Mutational analysis of a minibinder designed against an ImmA/IrrE family metallo-endopeptidase

The target was an ImmA/IrrE family metallo-endopeptidase from Acidimicrobiales.

Target sequence: MAAWNPWRALRAMDVDLWFAALGGPRGLWTRTGGRDEILLEETLGRRERREVLAHELVHVERGIGWPLATAATMQLEEDRVWRVALRRLAPPAEVRAFLVRRATVGPVSVADLAEEFDLTIQGAERVAHLLSLEVGVVHPEAMEPERHPDR

Starting minibinder sequence: MRVRVRRRIRIRATSPEQALRLVRLFVRLVYQLRRNLDVVNPSITIEVDGDNYTATLEYEVVEDEDD

In silico complex, binder last:
Amino acid sequence: MAAWNPWRALRAMDVDLWFAALGGPRGLWTRTGGRDEILLEETLGRRERREVLAHELVHVERGIGWPLATAATMQLEEDRVWRVALRRLAPPAEVRAFLVRRATVGPVSVADLAEEFDLTIQGAERVAHLLSLEVGVVHPEAMEPERHPDR
Amino acid sequence: MRVRVRRRIRIRATSPEQALRLVRLFVRLVYQLRRNLDVVNPSITIEVDGDNYTATLEYEVVEDEDD
Repeated sequence: MAAWNPWRALRAMDVDLWFAALGGPRGLWTRTGGRDEILLEETLGRRERREVLAHELVHVERGIGWPLATAATMQLEEDRVWRVALRRLAPPAEVRAFLVRRATVGPVSVADLAEEFDLTIQGAERVAHLLSLEVGVVHPEAMEPERHPDR
Repeated sequence: MRVRVRRRIRIRATSPEQALRLVRLFVRLVYQLRRNLDVVNPSITIEVDGDNYTATLEYEVVEDEDD
């Protein structure tokens, strides 16, 4: 099976994409009159750009967003959107298979996940966290971030 | 001491309808920026030069020089 690719998915959608210096936000989506516009921060690296685009495309698919949400429901929707986007970039079954393969060689790091699934370190940390919640197991060696940047 | 830093974004649209949609996108951007920044004097304009439609967002960020 070919891996899911947000650039290929974008081409199959009727969505305008722009790049600019956003001054803080990494990506935005709006729907106006049935037309979708996505704006991405122009300085994003290749992996982060891929992740942010995947995030915005999930917003397009779900159609839930500004200004409909309260602050609390906006955060819940953002969390859900990230979970869906990351599961597409790094499907849980494939992540589990990778971990099983690598466990016979030694400990698996977040950097190993990032390289295998073409993710940023932060994206891979989030993937590992999401997987640990599904399995219900603690993996102290697999996750070592003590810095907690608020995106 | 408080200083103001001016920022600007310009995007060329292919139609007046697209330019108006970019205005709404810029409104959302200002809203998002204000979550973490002290944004003042936002301005959104559309410039028409022949068949070129350029949407421009300008704004200022108020910053403290000392932490």

All structures and effects on binding described here were computed by structure prediction, and none was measured in the laboratory.

The first variant carried L25A, in the binder's first helix, where Leu25 had rested against Thr30 and Leu39 on the target's strands. Predicted affinity rose sharply, and the variant became the baseline. Ala25 kept the contact with Leu39 but no longer reached Thr30. The leucine may have been too bulky for this spot, whereas a methyl group could let the helix settle against the strands while still offering a nonpolar surface.

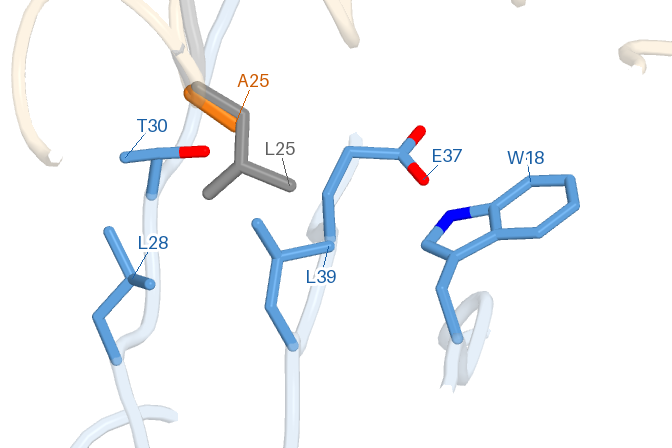
The L25A site with target residues Trp18, Leu28, Thr30, Glu37 and Leu39, drawn, as in the other close-ups, with the old side chain gray, the new one orange and the target's residues blue. Throughout, dashed lines are the polar contacts of just the one model drawn; the discussion ignores those that don't recur across predictions.

The next variant, R24L+R28A+L29Y, altered the same helix. In the baseline, Arg24 touched the target's Trp66, and Leu29 lay against its Leu22 and Pro25. Arg28 contacted the target's Leu28, Thr30 and Trp66 and formed a hydrogen bond to the backbone of Trp29. The modelled interface deteriorated severely, and the mutations were discarded. The binder could not be placed reliably, so no new contacts could be assigned. Removing the long side chain at position 28 or crowding the target's loop with a tyrosine might each have contributed, but their effects could not be separated.

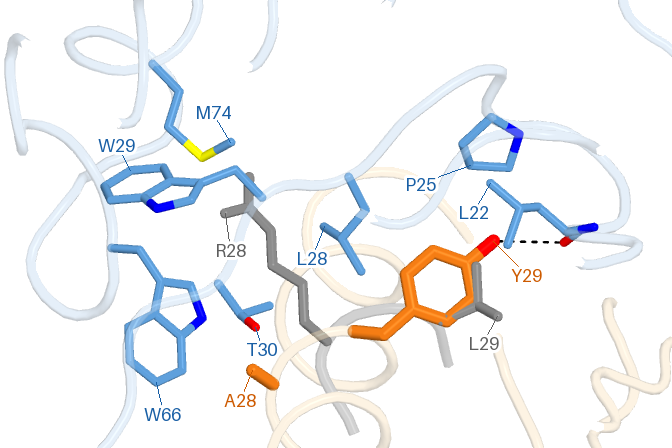
The R28A and L29Y sites with target residues Leu22, Pro25, Leu28, Trp29, Thr30, Trp66 and Met74.

I9V shortened a side chain on the binder's first strand, where Ile9 had packed against the target's Ala21. The modelled interface improved, and the mutation joined L25A in the baseline. Val9 only grazed the target's Ala20 and Ala21, but the binder's nearby Ile11 gained contacts with Ala20 and Leu39. The benefit therefore seemed indirect, perhaps arising from a small shift of the strand that seated Ile11 better.

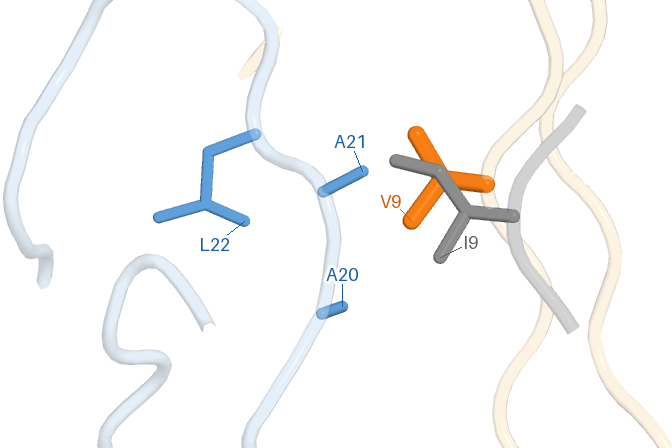
The I9V site with target residues Ala20, Ala21 and Leu22.

R28E reversed the charge of the binder's Arg28, which at this stage touched the target's Thr30 and Trp66 and donated a hydrogen bond to the Trp29 backbone. Predicted affinity was essentially unchanged, and arginine was retained. Glu28 lacked the hydrogen bond but lay against the target's Leu28, Thr30 and Trp66. This suggested that neither the positive charge nor that bond was essential, and that the packing which both side chains could supply through their methylene groups mattered more.

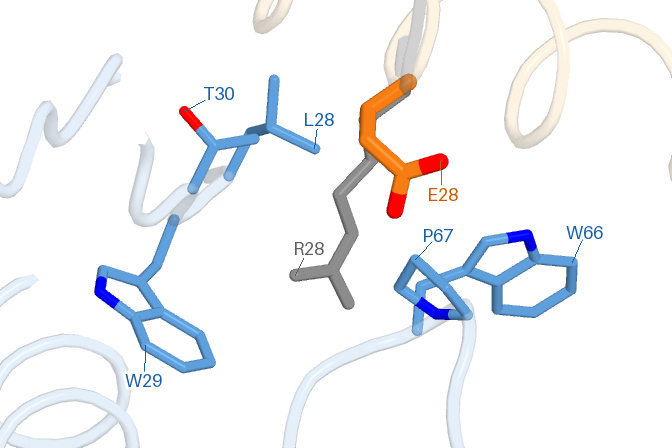
The R28E site with target residues Leu28, Trp29, Thr30, Trp66 and Pro67.

A13N+R24V+V27E combined a mutation in the first strand with two in the first helix. Ala13 had been in marginal contact with the target's Trp18, Arg24 had brushed its Thr30 and Thr32, and Val27 had made no consistent contact. Predicted affinity rose, and all three mutations were carried forward. Val24 packed against Thr32, while Asn13 and Glu27 only skimmed Trp18 and Trp66, respectively. Elsewhere, the binder's Thr14 gained contact with Trp18 and its Gln18 packed against Asp16, although Ile11 lost Ala20. A compact valine plausibly suited the methyl-bearing threonine better than a flexible arginine did, but the gain could be credited only to the set.

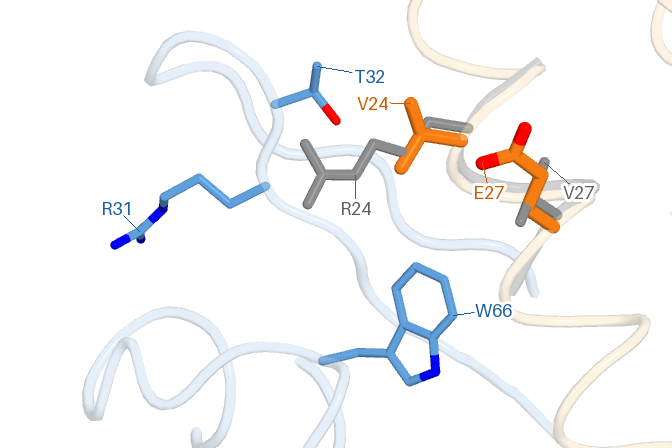
The R24V and V27E sites with target residues Arg31, Thr32 and Trp66.

R35K exchanged one basic residue for another late in the binder's first helix, where Arg35 leaned on the target's Met74. The modelled interface neither improved nor deteriorated appreciably, and the baseline stood. Lys35 made only a glancing contact with Met74. Since loosening this contact cost so little, it was probably a minor part of the interface.

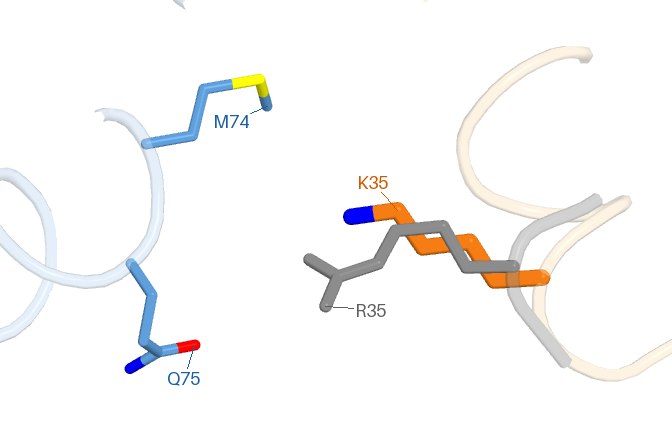
The R35K site with target residues Met74 and Gln75.

In Q32E, an acid replaced the helical Gln32, which in the baseline only just reached the target's Pro25. Predicted affinity stayed about level, so the mutation was not adopted. Glu32 lightly touched Pro25 and Met74. The two side chains are similar in shape, and the added charge apparently found neither a partner nor an opponent.

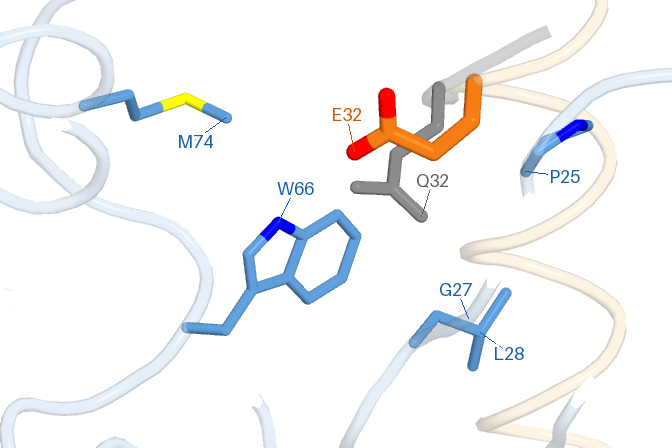
The Q32E site with target residues Pro25, Gly27, Leu28, Trp66 and Met74.

T14L+Q18I+V24D changed three binder residues facing the target's strands. Thr14 had packed against Trp18 and Val24 against Thr32, while Gln18 had contacted Asp16 and Trp18 and formed a hydrogen bond with Asp16. Predicted affinity fell steeply, and the variant was set aside. The prediction gave no dependable binding arrangement from which to read contacts. Isoleucine has no side-chain donor to offer Asp16, and aspartate put a charge where a nonpolar group had packed, so there was more than one possible cause, and a role for Leu14 could not be excluded.

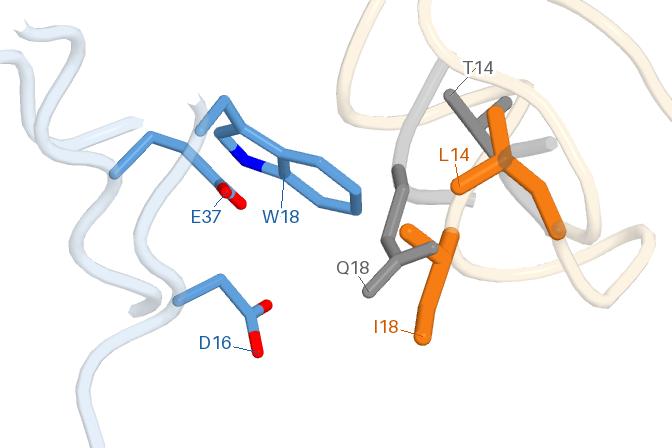
The Q18I and T14L sites with target residues Asp16, Trp18 and Glu37.

L29M substituted an unbranched side chain for the helical Leu29, which sat among the target's Leu22, Pro25 and Leu28. The modelled interface deteriorated, and leucine was kept. Met29 still touched the target's Leu22 and Leu28 but not Pro25, and the binder's Leu33 lost its contact with Gly23. Hydrophobicity alone thus appeared insufficient here. The branched shape of leucine probably fitted this loop better and helped keep the next helical turn against it.

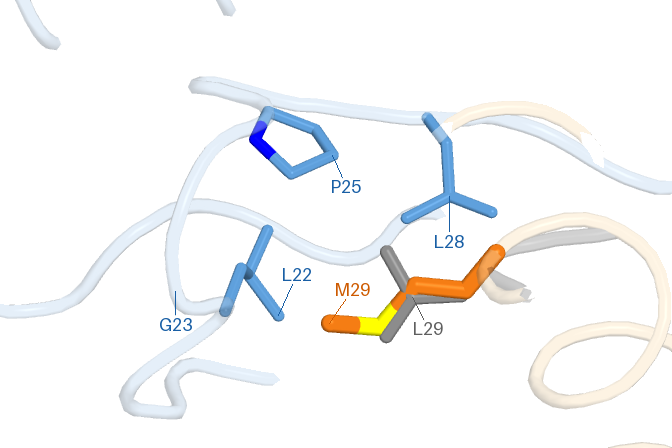
The L29M site with target residues Leu22, Gly23, Pro25 and Leu28.

V9M returned to the first strand, where Val9 lay at the edge of contact with the target's Ala20, Ala21 and Leu22. There was no clear change in predicted affinity, and valine remained. Met9 packed against the target's Leu22, and the binder's Ile11 regained Ala20, yet these additions brought no evident benefit. With methionine tolerated and isoleucine less favorable in an earlier baseline, position 9 followed no simple rule of size, and the contacts did not fully explain its preferences.

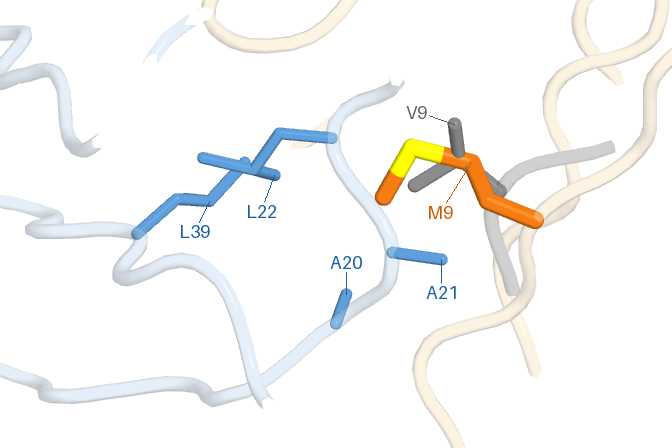
The V9M site with target residues Ala20, Ala21, Leu22 and Leu39.

L22M+L33A+L37I replaced three binder leucines. In the first helix, Leu22 had packed against the target's Trp18 and Leu33 against its Gly23 and Pro25, while Leu37, in the following loop, had grazed Gly23. A large fall in predicted affinity followed, and the baseline was left as it was. Met22 contacted Trp18 and Leu39, Ala33 kept only Pro25, and Ile37 remained marginal. The binder's Val9 now packed against the target's Leu22, and its Tyr59 formed a hydrogen bond to that residue's backbone. However, Thr14 lost Trp18, and the target's Asp16 lost both its packing with Gln18 and its salt bridge with Arg21. The binder may have shifted at the expense of the interactions around Asp16, although no single mutation could be held responsible.

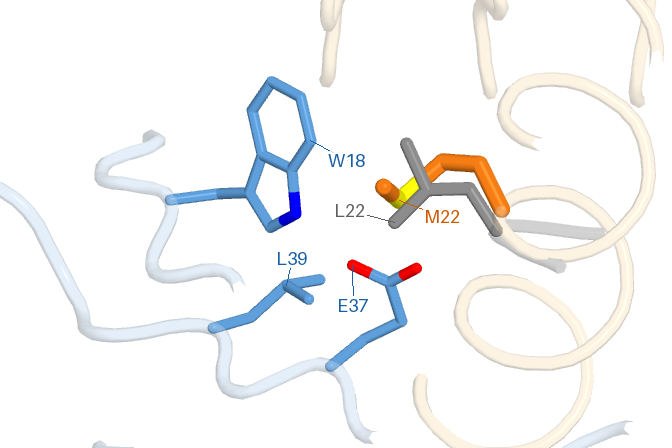
The L22M site with target residues Trp18, Glu37 and Leu39.

R10I placed a β-branched residue in the first strand, at an arginine that had only fleeting contact with the target's Ala20. The modelled interface was much the same, and the mutation was not kept. Ile10 was no more engaged with Ala20 than the arginine had been, consistent with a position largely outside the binding surface.

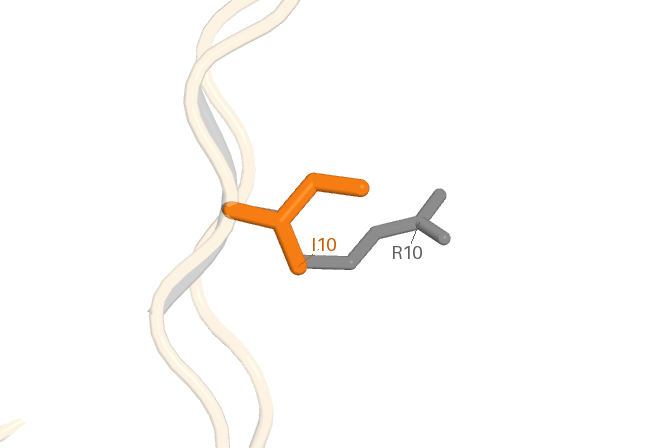
The R10I site, with no target residue near enough to be drawn.

Q18L altered only the helical Gln18, which was hydrogen-bonded to the target's Asp16 and packed against both Asp16 and Trp18. Predicted affinity fell markedly, and glutamine was retained. Leu18 still lay against Trp18 but had no interaction with Asp16. The amide most likely mattered because it could satisfy the target's carboxylate, which a hydrocarbon of similar size could not. The same loss may have contributed to the result for the earlier variant containing Q18I.

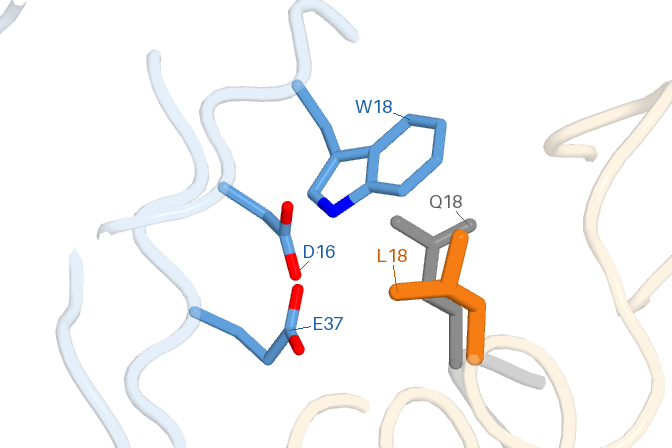
The Q18L site with target residues Asp16, Trp18 and Glu37.

R21W introduced an aromatic ring one helical turn further on. The binder's Arg21 had formed salt bridges with the target's Asp16 and Glu37 and packed against its Thr32, Arg35 and Glu37, despite sharing a positive charge with that arginine. With this mutation the modelled interface deteriorated, and it was not carried forward. Trp21 preserved the packing and removed the like-charge pairing, but forfeited the salt bridges. Attraction to the acidic residues therefore seemed to outweigh any repulsion from the target's Arg35.

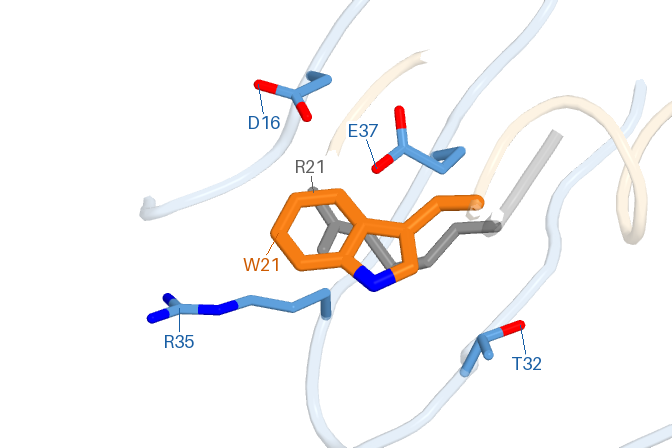
The R21W site with target residues Asp16, Thr32, Arg35 and Glu37.

L37Y enlarged the binder's loop residue Leu37, which had been in slight contact with the target's Gly23. Predicted affinity hardly moved, and the baseline was unaltered. Tyr37 likewise only brushed Gly23, suggesting that the ring found no surface to settle on at this edge of the interface.

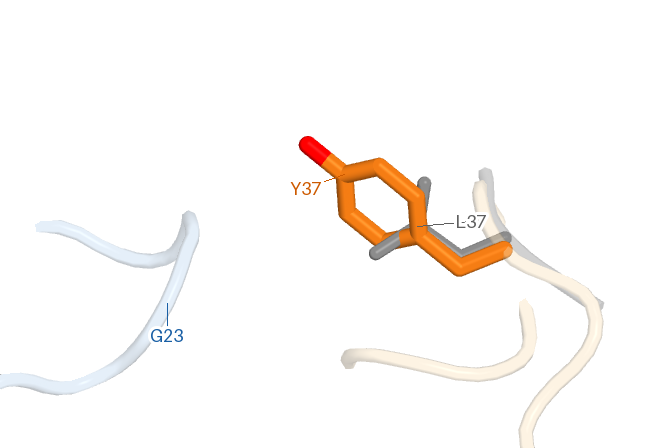
The L37Y site with target residue Gly23.

Y31F removed the hydroxyl from the helical Tyr31, which rested on the target's Trp66 and Met74. The modelled interface held about steady, and tyrosine stayed. Phe31 maintained the packing against Trp66 but lost Met74. The aromatic ring appeared sufficient, and, as with R35K, contact with Met74 seemed to count for little.

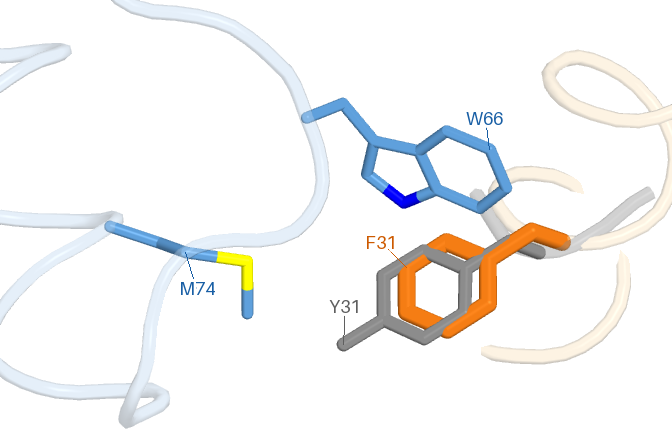
The Y31F site with target residues Trp66 and Met74.

The best design overall was thus I9V+A13N+R24V+L25A+V27E. Its predicted affinity was far above that of the starting design, and its interface was modelled with confidence.

Final minibinder sequence: MRVRVRRRVRIRNTSPEQALRLVVAFERLVYQLRRNLDVVNPSITIEVDGDNYTATLEYEVVEDEDD

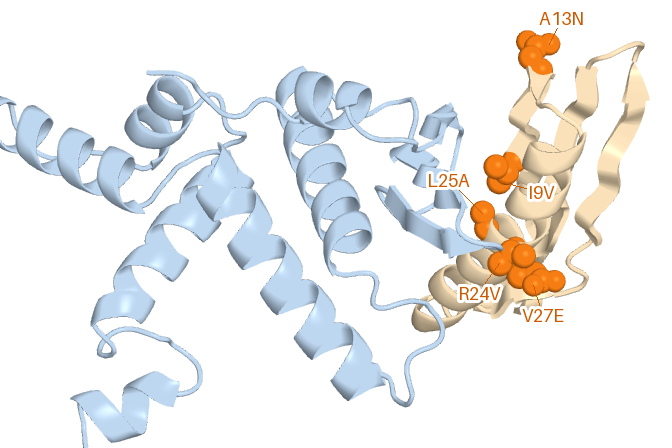
The whole final complex, with the target pale blue, the binder pale orange and the side chains that differ from the starting design shown as orange spheres.

Taken together, the predictions favored a helix lying against the target's strands, with a polar anchor beside closely fitted nonpolar contacts. The anchor called for a hydrogen-bond donor at binder position 18, glutamine facing the target's Asp16, and a positive side chain at position 21, arginine bridging Asp16 and Glu37. Alanine was preferred to leucine at position 25, over the target's Leu39, and leucine to methionine at position 29, against the target's Leu22, Pro25 and Leu28. Valine was favored over isoleucine at position 9 and, as part of a combined change, over arginine at position 24.

The binder's Ile11, Thr14, Leu22 and Phe26 covered the target's Trp18 and Leu39 between them, and its Leu33 met Gly23 and Pro25, although none of these was tested alone. Near the target's Trp66, the predictions accepted a long side chain of either charge at position 28 and either tyrosine or phenylalanine at position 31, while binder positions 10, 32, 35 and 37 tolerated the single substitutions tried. They argued chiefly against bulk at position 25, a change of shape at position 29, and hydrophobic replacements for the residues that paired with the target's Asp16 and Glu37.